# Shaping a nanobody against a Fonsecaea EthD domain

A tyrosine on one strand of the target, an EthD domain-containing protein from Fonsecaea, marks this binding site, offering both an aromatic face and a hydroxyl. Around it lie neighbouring strands, helices and a loop.

Target sequence: MTVTQVYVLYKAPHLTADQFKHHYETSHAPLVRELVGDKAELPLLYKRHYVVKQGDAPPAPGVASVDFDAITTLVFRDQAAADKFAEVITRPGNKERAEADSAKFLDLSRGGAVLVETSEKF

Starting nanobody (VHH): QVQLVESGGGLVQAGGSLRLSCAASGSISSFARVGWYRQAPGKQRELVAAIVGYIFIHYADSVKGRFTLSRDNAKNTVYLQMNSLKPEDTAVYYCNVEDKRSYWGQGTQVTVSS

Backbone model:
């Protein structure tokens, strides 16, 4: 049975939304891939959903108001795969690199994991 | 079933340090939310620090810069390093794990004398 992990993320206050997305795509996601290497199974899915922010125009009626900047979904083949991925990412050395890179683009005082139950069927 | 056992509490003078440990018996998901809450006499239990994802650690404003939360998945143990302790840190500290169910330890007393 697959395992889904969901994060709600806030950009670092000094970044624009474009800078946040750029760092996530060009630095952080590749770093995650590098740290895992061949030591653990990659997630089946690693989706980064960026909230489209309203510019100077007033909010459109019926649009939900949210203040987070991204939702990230990871899907693993099973719990053992998810646990191994976590173990590798949090090894000494790897953990410090992941934390340092995250601090460049995330507000780590906000957001984080959202515990979910997942349903896929209609 | 998961059981949580706290240790490391005690009496310490202001400015001192303590390290709390929470050992878990049983299987805990690596994605589980783990952390520490505290309750002073006559007050409600409040969050001190929690790991809410592998590297996301949330601290109460009153402890930021003084307390450090860490997790050792191999030992199934969560630690709270408490430095520069103040009398207002006096409380019973509880280990908490949130997964499919909510688990609490019995608590460990921390007393900071002025």
């Amino acid at each position: 049975m697959t395992v889904t992990q969901v994060y709600v993320l806030y950009k670092a206050p000094h970044l624009t939304a474009d800078q946040f997305k750029h760092h996530y795509e060009t630095s952080h996601a590749p770093l995650v891939r590098e740290l895992v290497g061949d030591k653990a199974e990659l997630p089946l899915l690693y989706k980064r959903h960026y909230v489209v922010k309203q510019g100077d125009a007033p909010p459109a009626p019926g649009v939900a108001s949210v203040d987070f900047d991204a939702i990230t979904t990871l899907v693993f083949r099973d719990q053992a795969a998810a646990d191994k991925f976590a173990e590798v990412i949090t090894r000494p050395g790897n953990k410090e690199r992941a934390e340092a890179d995250s601090a460049k683009f995330l507000d780590l005082s906000r957001g984080g994991a959202v515990l979910v139950e997942t349903s896929e069927k209609f | 079933q998961v059981q949580l056992v706290e240790s490391g509490g005690g009496l310490v003078q202001a400015g001192g340090s303590l390290r709390l440990s929470c050992a878990a018996s049983g299987s805990i998901s690596s994605f589980a939310r783990v952390g520490w809450y505290r309750q002073a006499p006559g007050k409600q239990r409040e969050l001190v620090a929690a790991i809410v994802g592998y590297i996301f650690i949330h601290y109460a404003d009153s402890v930021k810069g003084r307390f450090t939360l860490s997790r050792d998945n191999a030992k199934n143990t969560v630690y709270l390093q408490m430095n520069s302790l103040k009398p207002e840190d006096t409380a019973v500290y509880y280990c908490n794990v949130e997964d499919k169910r909510s688990y609490w330890g019995q608590g460990t007393q921390v007393t900071v004398s002025s």

Residues are numbered sequentially along each chain, not by an antibody scheme. All structures here are predicted, and each outcome is computed from the modelled interface rather than measured.

That tyrosine is the target's Tyr7. At the start, the binder's Phe31 in CDR1 and Phe56 in CDR2 both lie against it, while the binder's Ser29, Ser30, Tyr54 and His58 make hydrogen bonds across the interface. Each candidate is built from, and compared with, the best design so far, called the incumbent.

## 1. F31G and I55L

With F31G in CDR1 and I55L in CDR2, the candidate is expected to be a weaker binder. The binder's Phe31 covers the target's Gln5, Tyr7 and Ala113, and its Ile55 meets the target's Glu99. The edited binder cannot be placed reliably. Stripping away a ring plausibly costs packing, but the two effects cannot be separated.

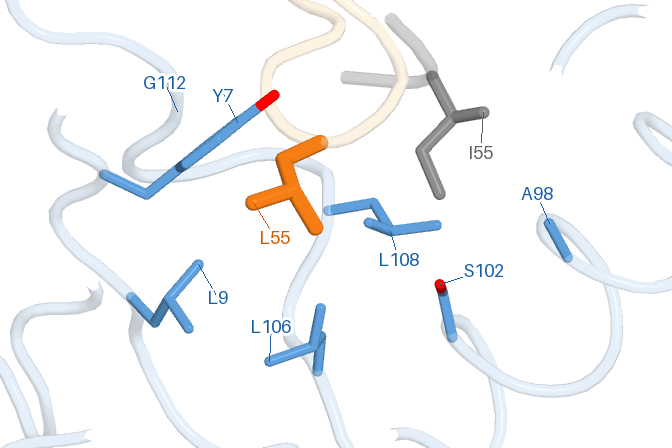
I55L is overlaid on the earlier pose near the target's Ala98, Ser102 and Leu106, with the old side chain gray, the new one orange and target residues blue. Only one of the repeated predictions is pictured each time, with dashes for its possible hydrogen bonds; the text counts only contacts that most of the models share.

## 2. I55K

I55K is also expected to give a weaker binder. Lysine might seem a natural partner for the target's Glu99, but no dependable pose emerges. The binder's Ile55 may be valued for its compact, nonpolar shape, which a flexible, charged side chain lacks.

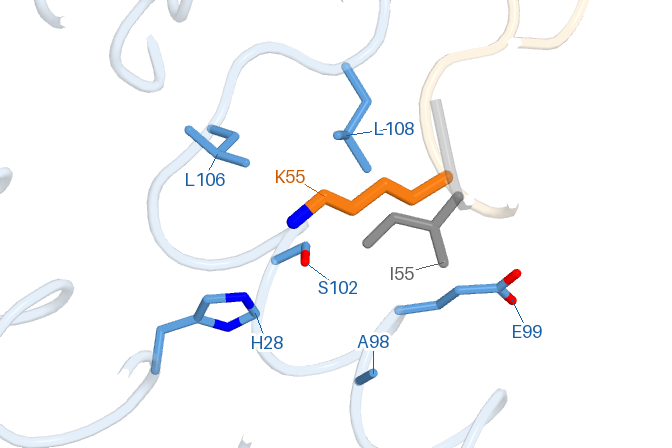
I55K is shown with the target's His28, Ala98 and Glu99.

## 3. F31I and Y54F

Together, F31I and Y54F are expected to make a stronger binder, and this becomes the incumbent. The binder's Ile31 keeps the target's Gln5 and Ala113, trading Tyr7 for Leu115. Without a hydroxyl, the binder's Phe54 gives up the hydrogen bond to the target's Gln5, but keeps Ala86 and adds Tyr7 and Thr90.

The binder's Ile57 and His58 gain hydrogen bonds to the target's backbone at Leu108 and Ser109, while its Ser30 loses one to Asp83. This comparison cannot credit either edit alone.

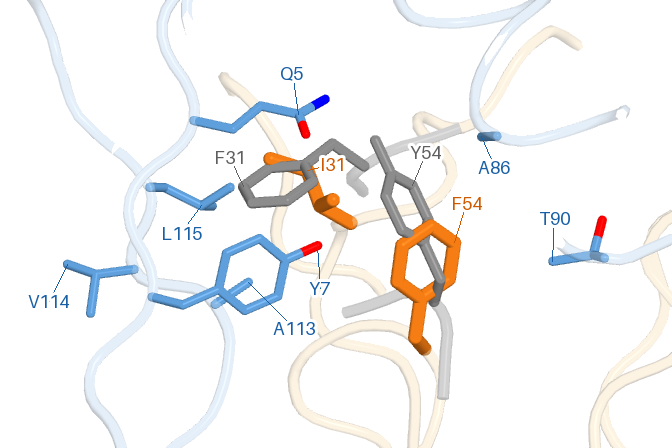
F31I and Y54F are shown with the target's Gln5, Tyr7, Ala86, Thr90 and Leu115.

## 4. I57Y

I57Y, in CDR2, is expected to leave binding about the same, so the incumbent stays. The binder's Ile57 makes a backbone hydrogen bond with the target's Leu108; in a shifted pose, Tyr57 instead lies along the target's helix at Lys95, Ala98 and Glu99. The binder's Arg33 gains backbone partners in the target's loop, but its Val52, Phe54 and Ile55 each lose a contact. Gains and losses appear to cancel.

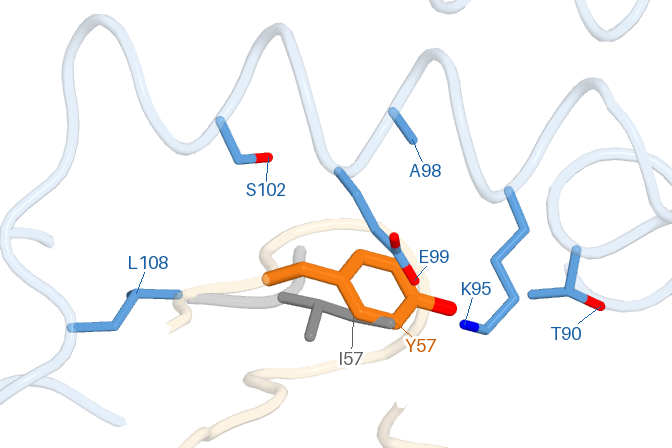
I57Y is shown near the target's Lys95, Ala98 and Glu99, with the old binder overlaid on the new pose.

## 5. F56V

The F56V candidate is expected to be a much weaker binder. The binder's Phe56 fills a largely nonpolar pocket formed by the target's Tyr7, Leu9, Leu106, Leu108, Gly111 and Gly112. With valine, the model finds no convincing arrangement. Valine is hydrophobic too, but probably too short to span these walls.

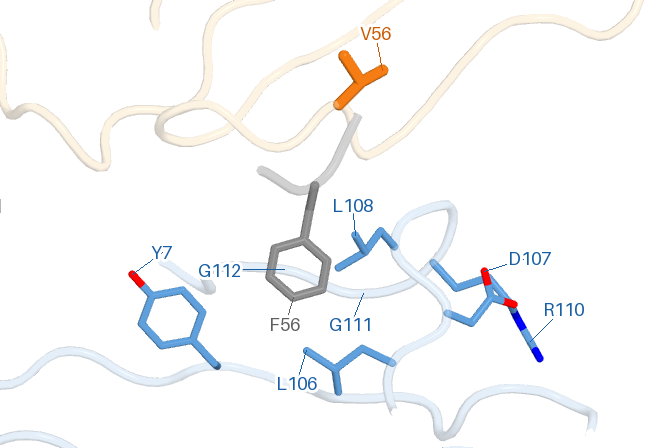
F56V is overlaid on the earlier pose among the target's Tyr7, Leu106, Leu108 and Gly112.

## 6. F56W and K100G

Combining F56W with K100G in CDR3 is expected to yield a much stronger binder, and both edits carry forward. The binder's Trp56 retains the target's Tyr7, Leu9, Leu106 and Leu108 and adds hydrogen bonds to His28 and Ser102. Indole seems suited to a greasy pocket with a polar edge. The binder's Lys100 had no steady contact, and Gly100 only grazes the target's Val114.

The pose shifts, bringing the binder's Ser29 onto the target's Leu115 and its Ile31 onto Tyr7 and Val114, while its Val52, Phe54 and Ile55 each lose a contact. Tryptophan offers the more visible explanation, but neither edit is isolated.

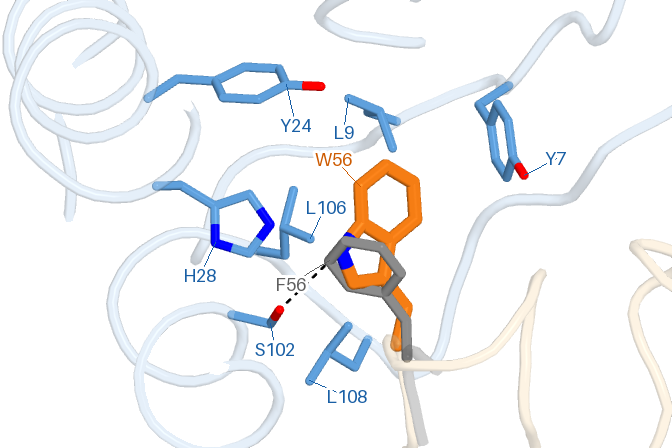
F56W is shown with the target's Tyr7, His28, Ser102 and Leu108, with the old binder overlaid on the new pose.

## 7. I31W

A much weaker binder is expected from I31W. The binder's Ile31 rests across the target's strands at Gln5, Tyr7, Ala113, Val114 and Leu115, and tryptophan leaves the pose uncertain. Its double ring is probably too bulky for that space.

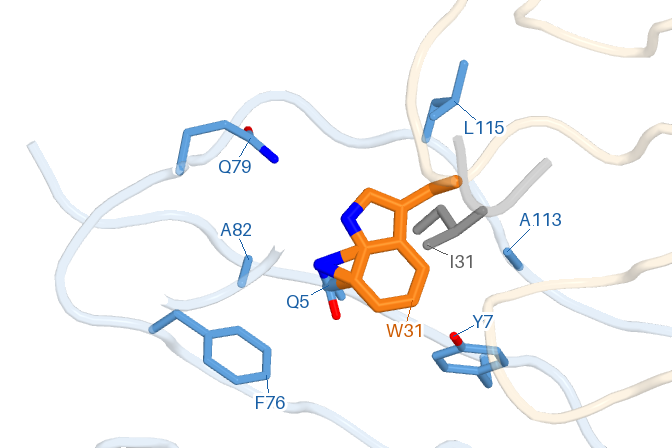
I31W is shown with the target's Gln5, Tyr7, Ala113 and Leu115.

## 8. R33N and I55M

R33N in CDR1, paired with I55M, is expected to produce a far weaker binder. In the incumbent, the binder's Arg33 hydrogen-bonds to the target's backbone at Ser109 and Gly111, and its Ile55 nestles against Ile89 and Ala98. The candidate has no trustworthy pose. Asparagine lacks arginine's reach and methionine lacks isoleucine's branching; either could matter.

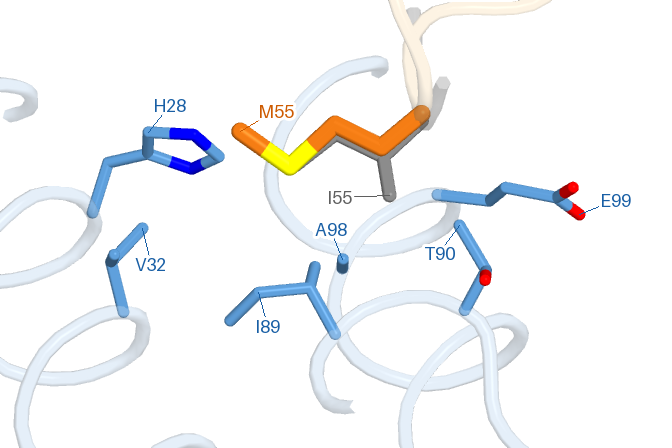
I55M is shown near the target's Ile89, Thr90 and Ala98.

## 9. R33M

On its own, R33M is expected to make a much weaker binder. Methionine keeps much of arginine's length but cannot donate the hydrogen bonds to the target's Ser109 and Gly111, and the complex no longer resolves clearly. This suggests that the polar tip of the binder's Arg33 matters.

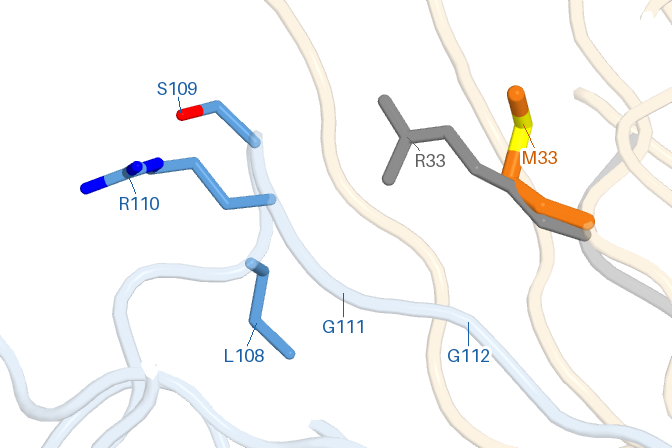
R33M is overlaid on the earlier pose beside the target's Ser109, Arg110 and Gly111.

## 10. R33W and H58F

The candidate carrying R33W and H58F is expected to be a far weaker binder. The binder's Arg33 and His58 both engage the target's loop, with His58 leaning on Leu108 and Ser109. The replacements yield no reliable pose. Tryptophan's single rigid donor probably cannot stand in for arginine, though the share due to H58F is unknown.

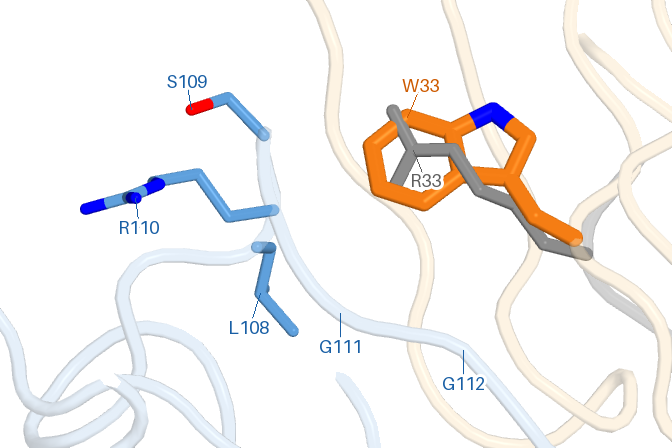
R33W is overlaid on the earlier pose beside the target's loop from Leu108 to Gly112.

## 11. V52F

V52F, in CDR2, is expected to give a stronger binder and takes over as incumbent. The binder's Val52 touches the target's Tyr7, Gly112 and Ala113; Phe52 lets go of Ala113 and extends to Leu9, Leu108 and Gly111. The target's glycines, having no side chains, probably leave room for a flat ring. The binder's Arg33 also gains contacts with the target's Leu108 and Arg110, while its Ile31 loses Tyr7.

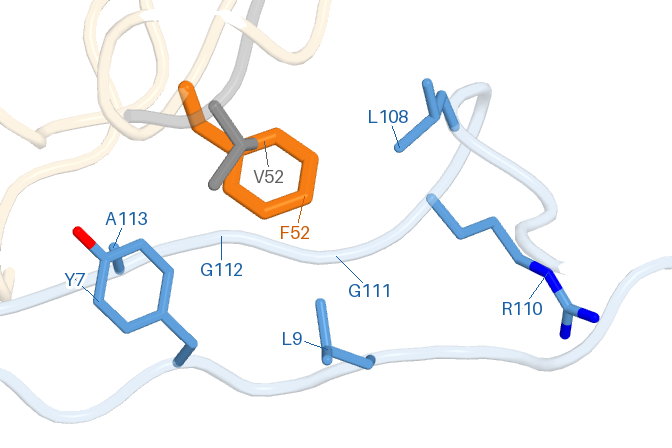
V52F is shown with the target's Tyr7, Leu9, Leu108, Gly111 and Gly112.

## 12. I31W and R33N

With I31W and R33N, the expectation is a much weaker binder. The edits replace the binder's Ile31 on the target's strands and its Arg33 at the target's loop, and no credible pose remains. This agrees with the earlier losses at both positions, without apportioning this one.

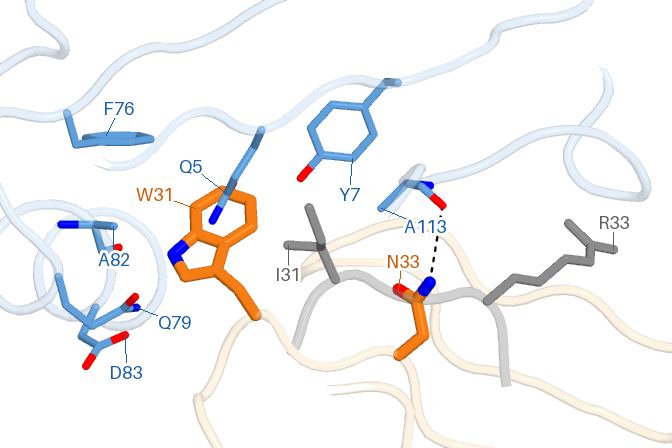
I31W and R33N are shown with the target's Gln5, Tyr7, Phe76 and Ala113.

## 13. W56Y

W56Y is expected to make a stronger binder, and it is kept. By now the binder's Trp56 hydrogen-bonds only to the target's Ser102. Tyr56 bonds to the target's His28 instead, holding on to Tyr7, Ser102, Leu106 and Leu108 while releasing Leu9. The binder's Ile57 gains the target's Glu99, and its Phe52 loses Leu108. A slimmer ring with a polar tip may fit better beside Phe52, though the contacts alone do not settle why.

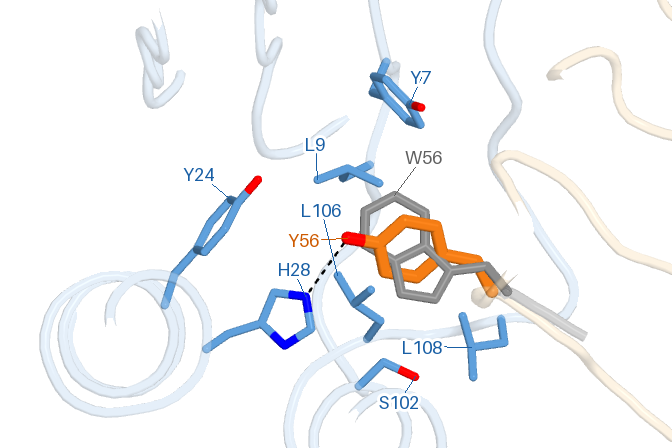
W56Y is shown with the target's Tyr7, His28, Ser102, Leu106 and Leu108.

## 14. G53L

G53L, in CDR2, is expected to give a far weaker binder. The binder's Gly53 only brushes the target's Tyr7, yet with leucine the model cannot settle on a pose. There may be no room for a side chain, or the loop may need a backbone shape that glycine adopts easily.

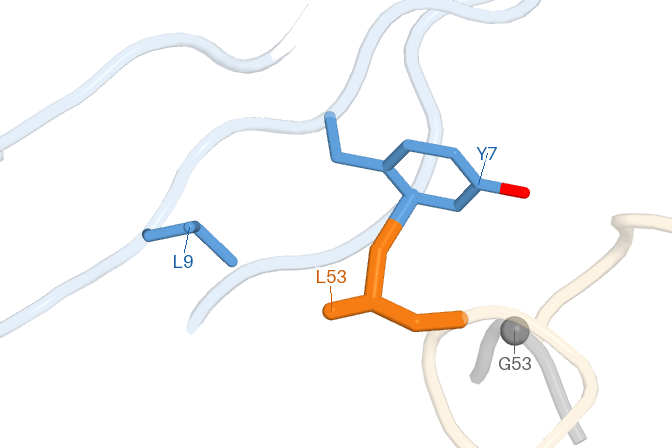
G53L is shown beside the target's Tyr7 and Leu9.

## 15. F54Y

The F54Y candidate is expected to be neither a stronger nor a weaker binder, so Phe54 stays. Either ring rests on the target's Ala86 and Thr90, and the starting design's hydrogen bond to the target's Gln5 does not return. The hydroxyl seems to add nothing here.

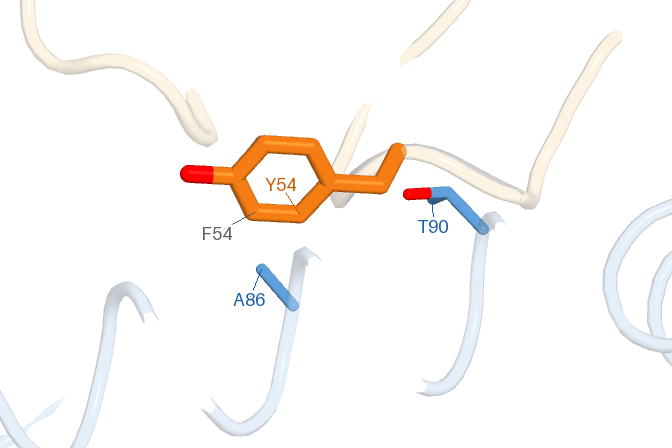
F54Y is shown against the target's Ala86 and Thr90.

## 16. I31Q

From I31Q, a weaker binder is expected. The binder's Gln31 keeps the target's Ala113 and picks up Tyr7, but abandons Gln5, Val114 and Leu115. The binder's Ser29, Phe54 and Tyr56 each lose a contact too. A polar amide is probably a poor match for this mostly nonpolar patch.

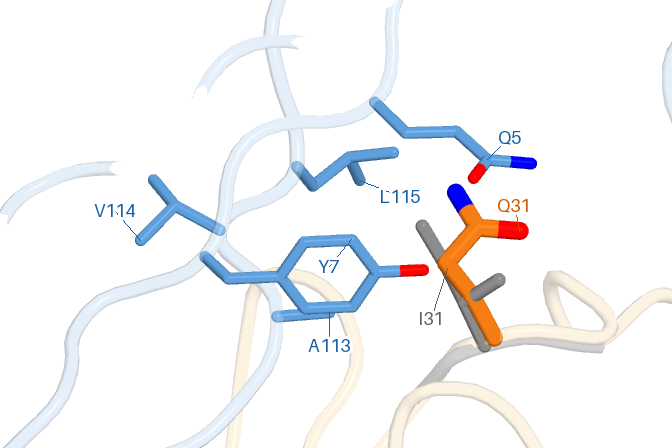
I31Q is shown with the target's Gln5, Tyr7, Ala113, Val114 and Leu115.

## 17. I31F and I57Y

I31F with I57Y is expected to be a much weaker binder. The binder's Phe31 touches the same target residues as Ile31, and its Tyr57 keeps Glu99 while adding packing and a hydrogen bond to Lys95. The binder's Phe52 regains the target's Leu108, and its Ser29 loses Leu115. These contacts do not explain so large a drop.

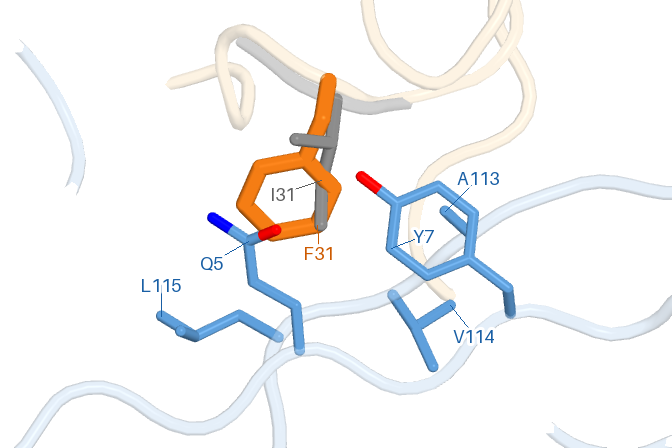
I31F is shown with the target's Gln5, Ala113, Val114 and Leu115.

## 18. I31F

I31F alone is expected to give a weaker binder. The binder's Phe31 again meets the target's Gln5, Ala113, Val114 and Leu115, but its Ser29 slips off Leu115 and its Arg33 off Arg110. The larger ring may nudge CDR1 out of place. Since the previous pair fared worse still, I57Y appears to add a cost alongside Phe31.

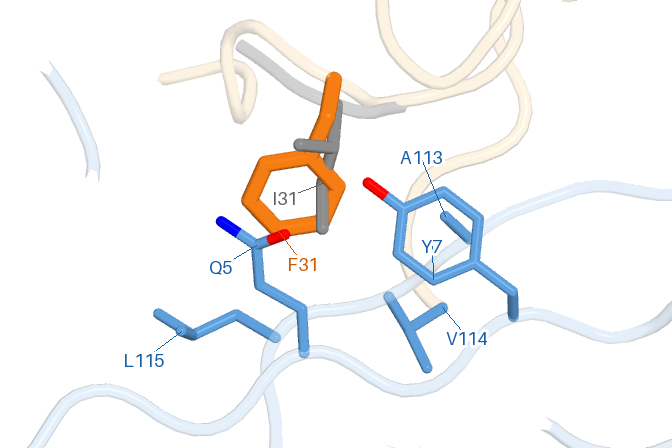
I31F is shown with the target's Gln5, Tyr7, Ala113 and Leu115.

## What this target wants from a binder

The best design is candidate 13, which differs from the start by F31I, V52F, Y54F, F56Y and K100G. It is expected to be a much stronger binder than the starting nanobody, and its interface is predicted with confidence.

Final sequence: QVQLVESGGGLVQAGGSLRLSCAASGSISSIARVGWYRQAPGKQRELVAAIFGFIYIHYADSVKGRFTLSRDNAKNTVYLQMNSLKPEDTAVYYCNVEDGRSYWGQGTQVTVSS

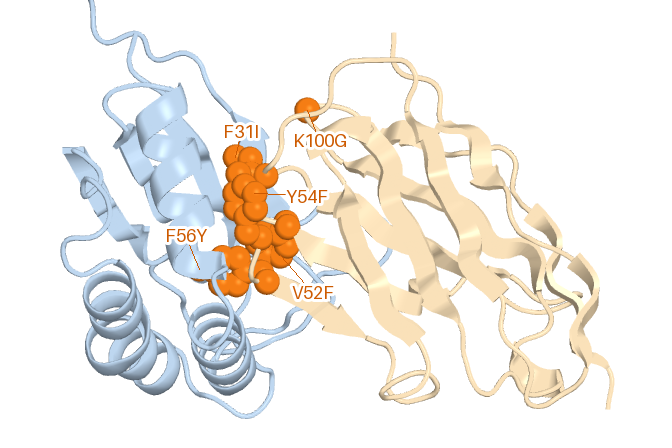
The final complex is shown with the target pale blue, the binder pale orange and side chains that differ from the start as orange spheres.

The predictions favor an aromatic CDR2 gathered around the target's Tyr7. Binder position 56 does best with tyrosine, whose ring lies against the target's Leu106 and Leu108 while it hydrogen-bonds to His28. Position 52 favors phenylalanine over the target's Gly111 and Gly112, and position 54 accepts phenylalanine or tyrosine against Ala86 and Thr90. The binder's Gly53 and Ile55 are best retained.

In CDR1, the predictions favor a compact, branched hydrophobe at position 31, against the target's Ala113 to Leu115, and arginine at 33 to bond with the target's loop backbone. They argue against bulky or polar residues at 31, replacing Arg33, enlarging Gly53, lysine at 55 and shrinking the ring at 56. Tyrosine at 57 brings no predicted benefit despite its new contacts.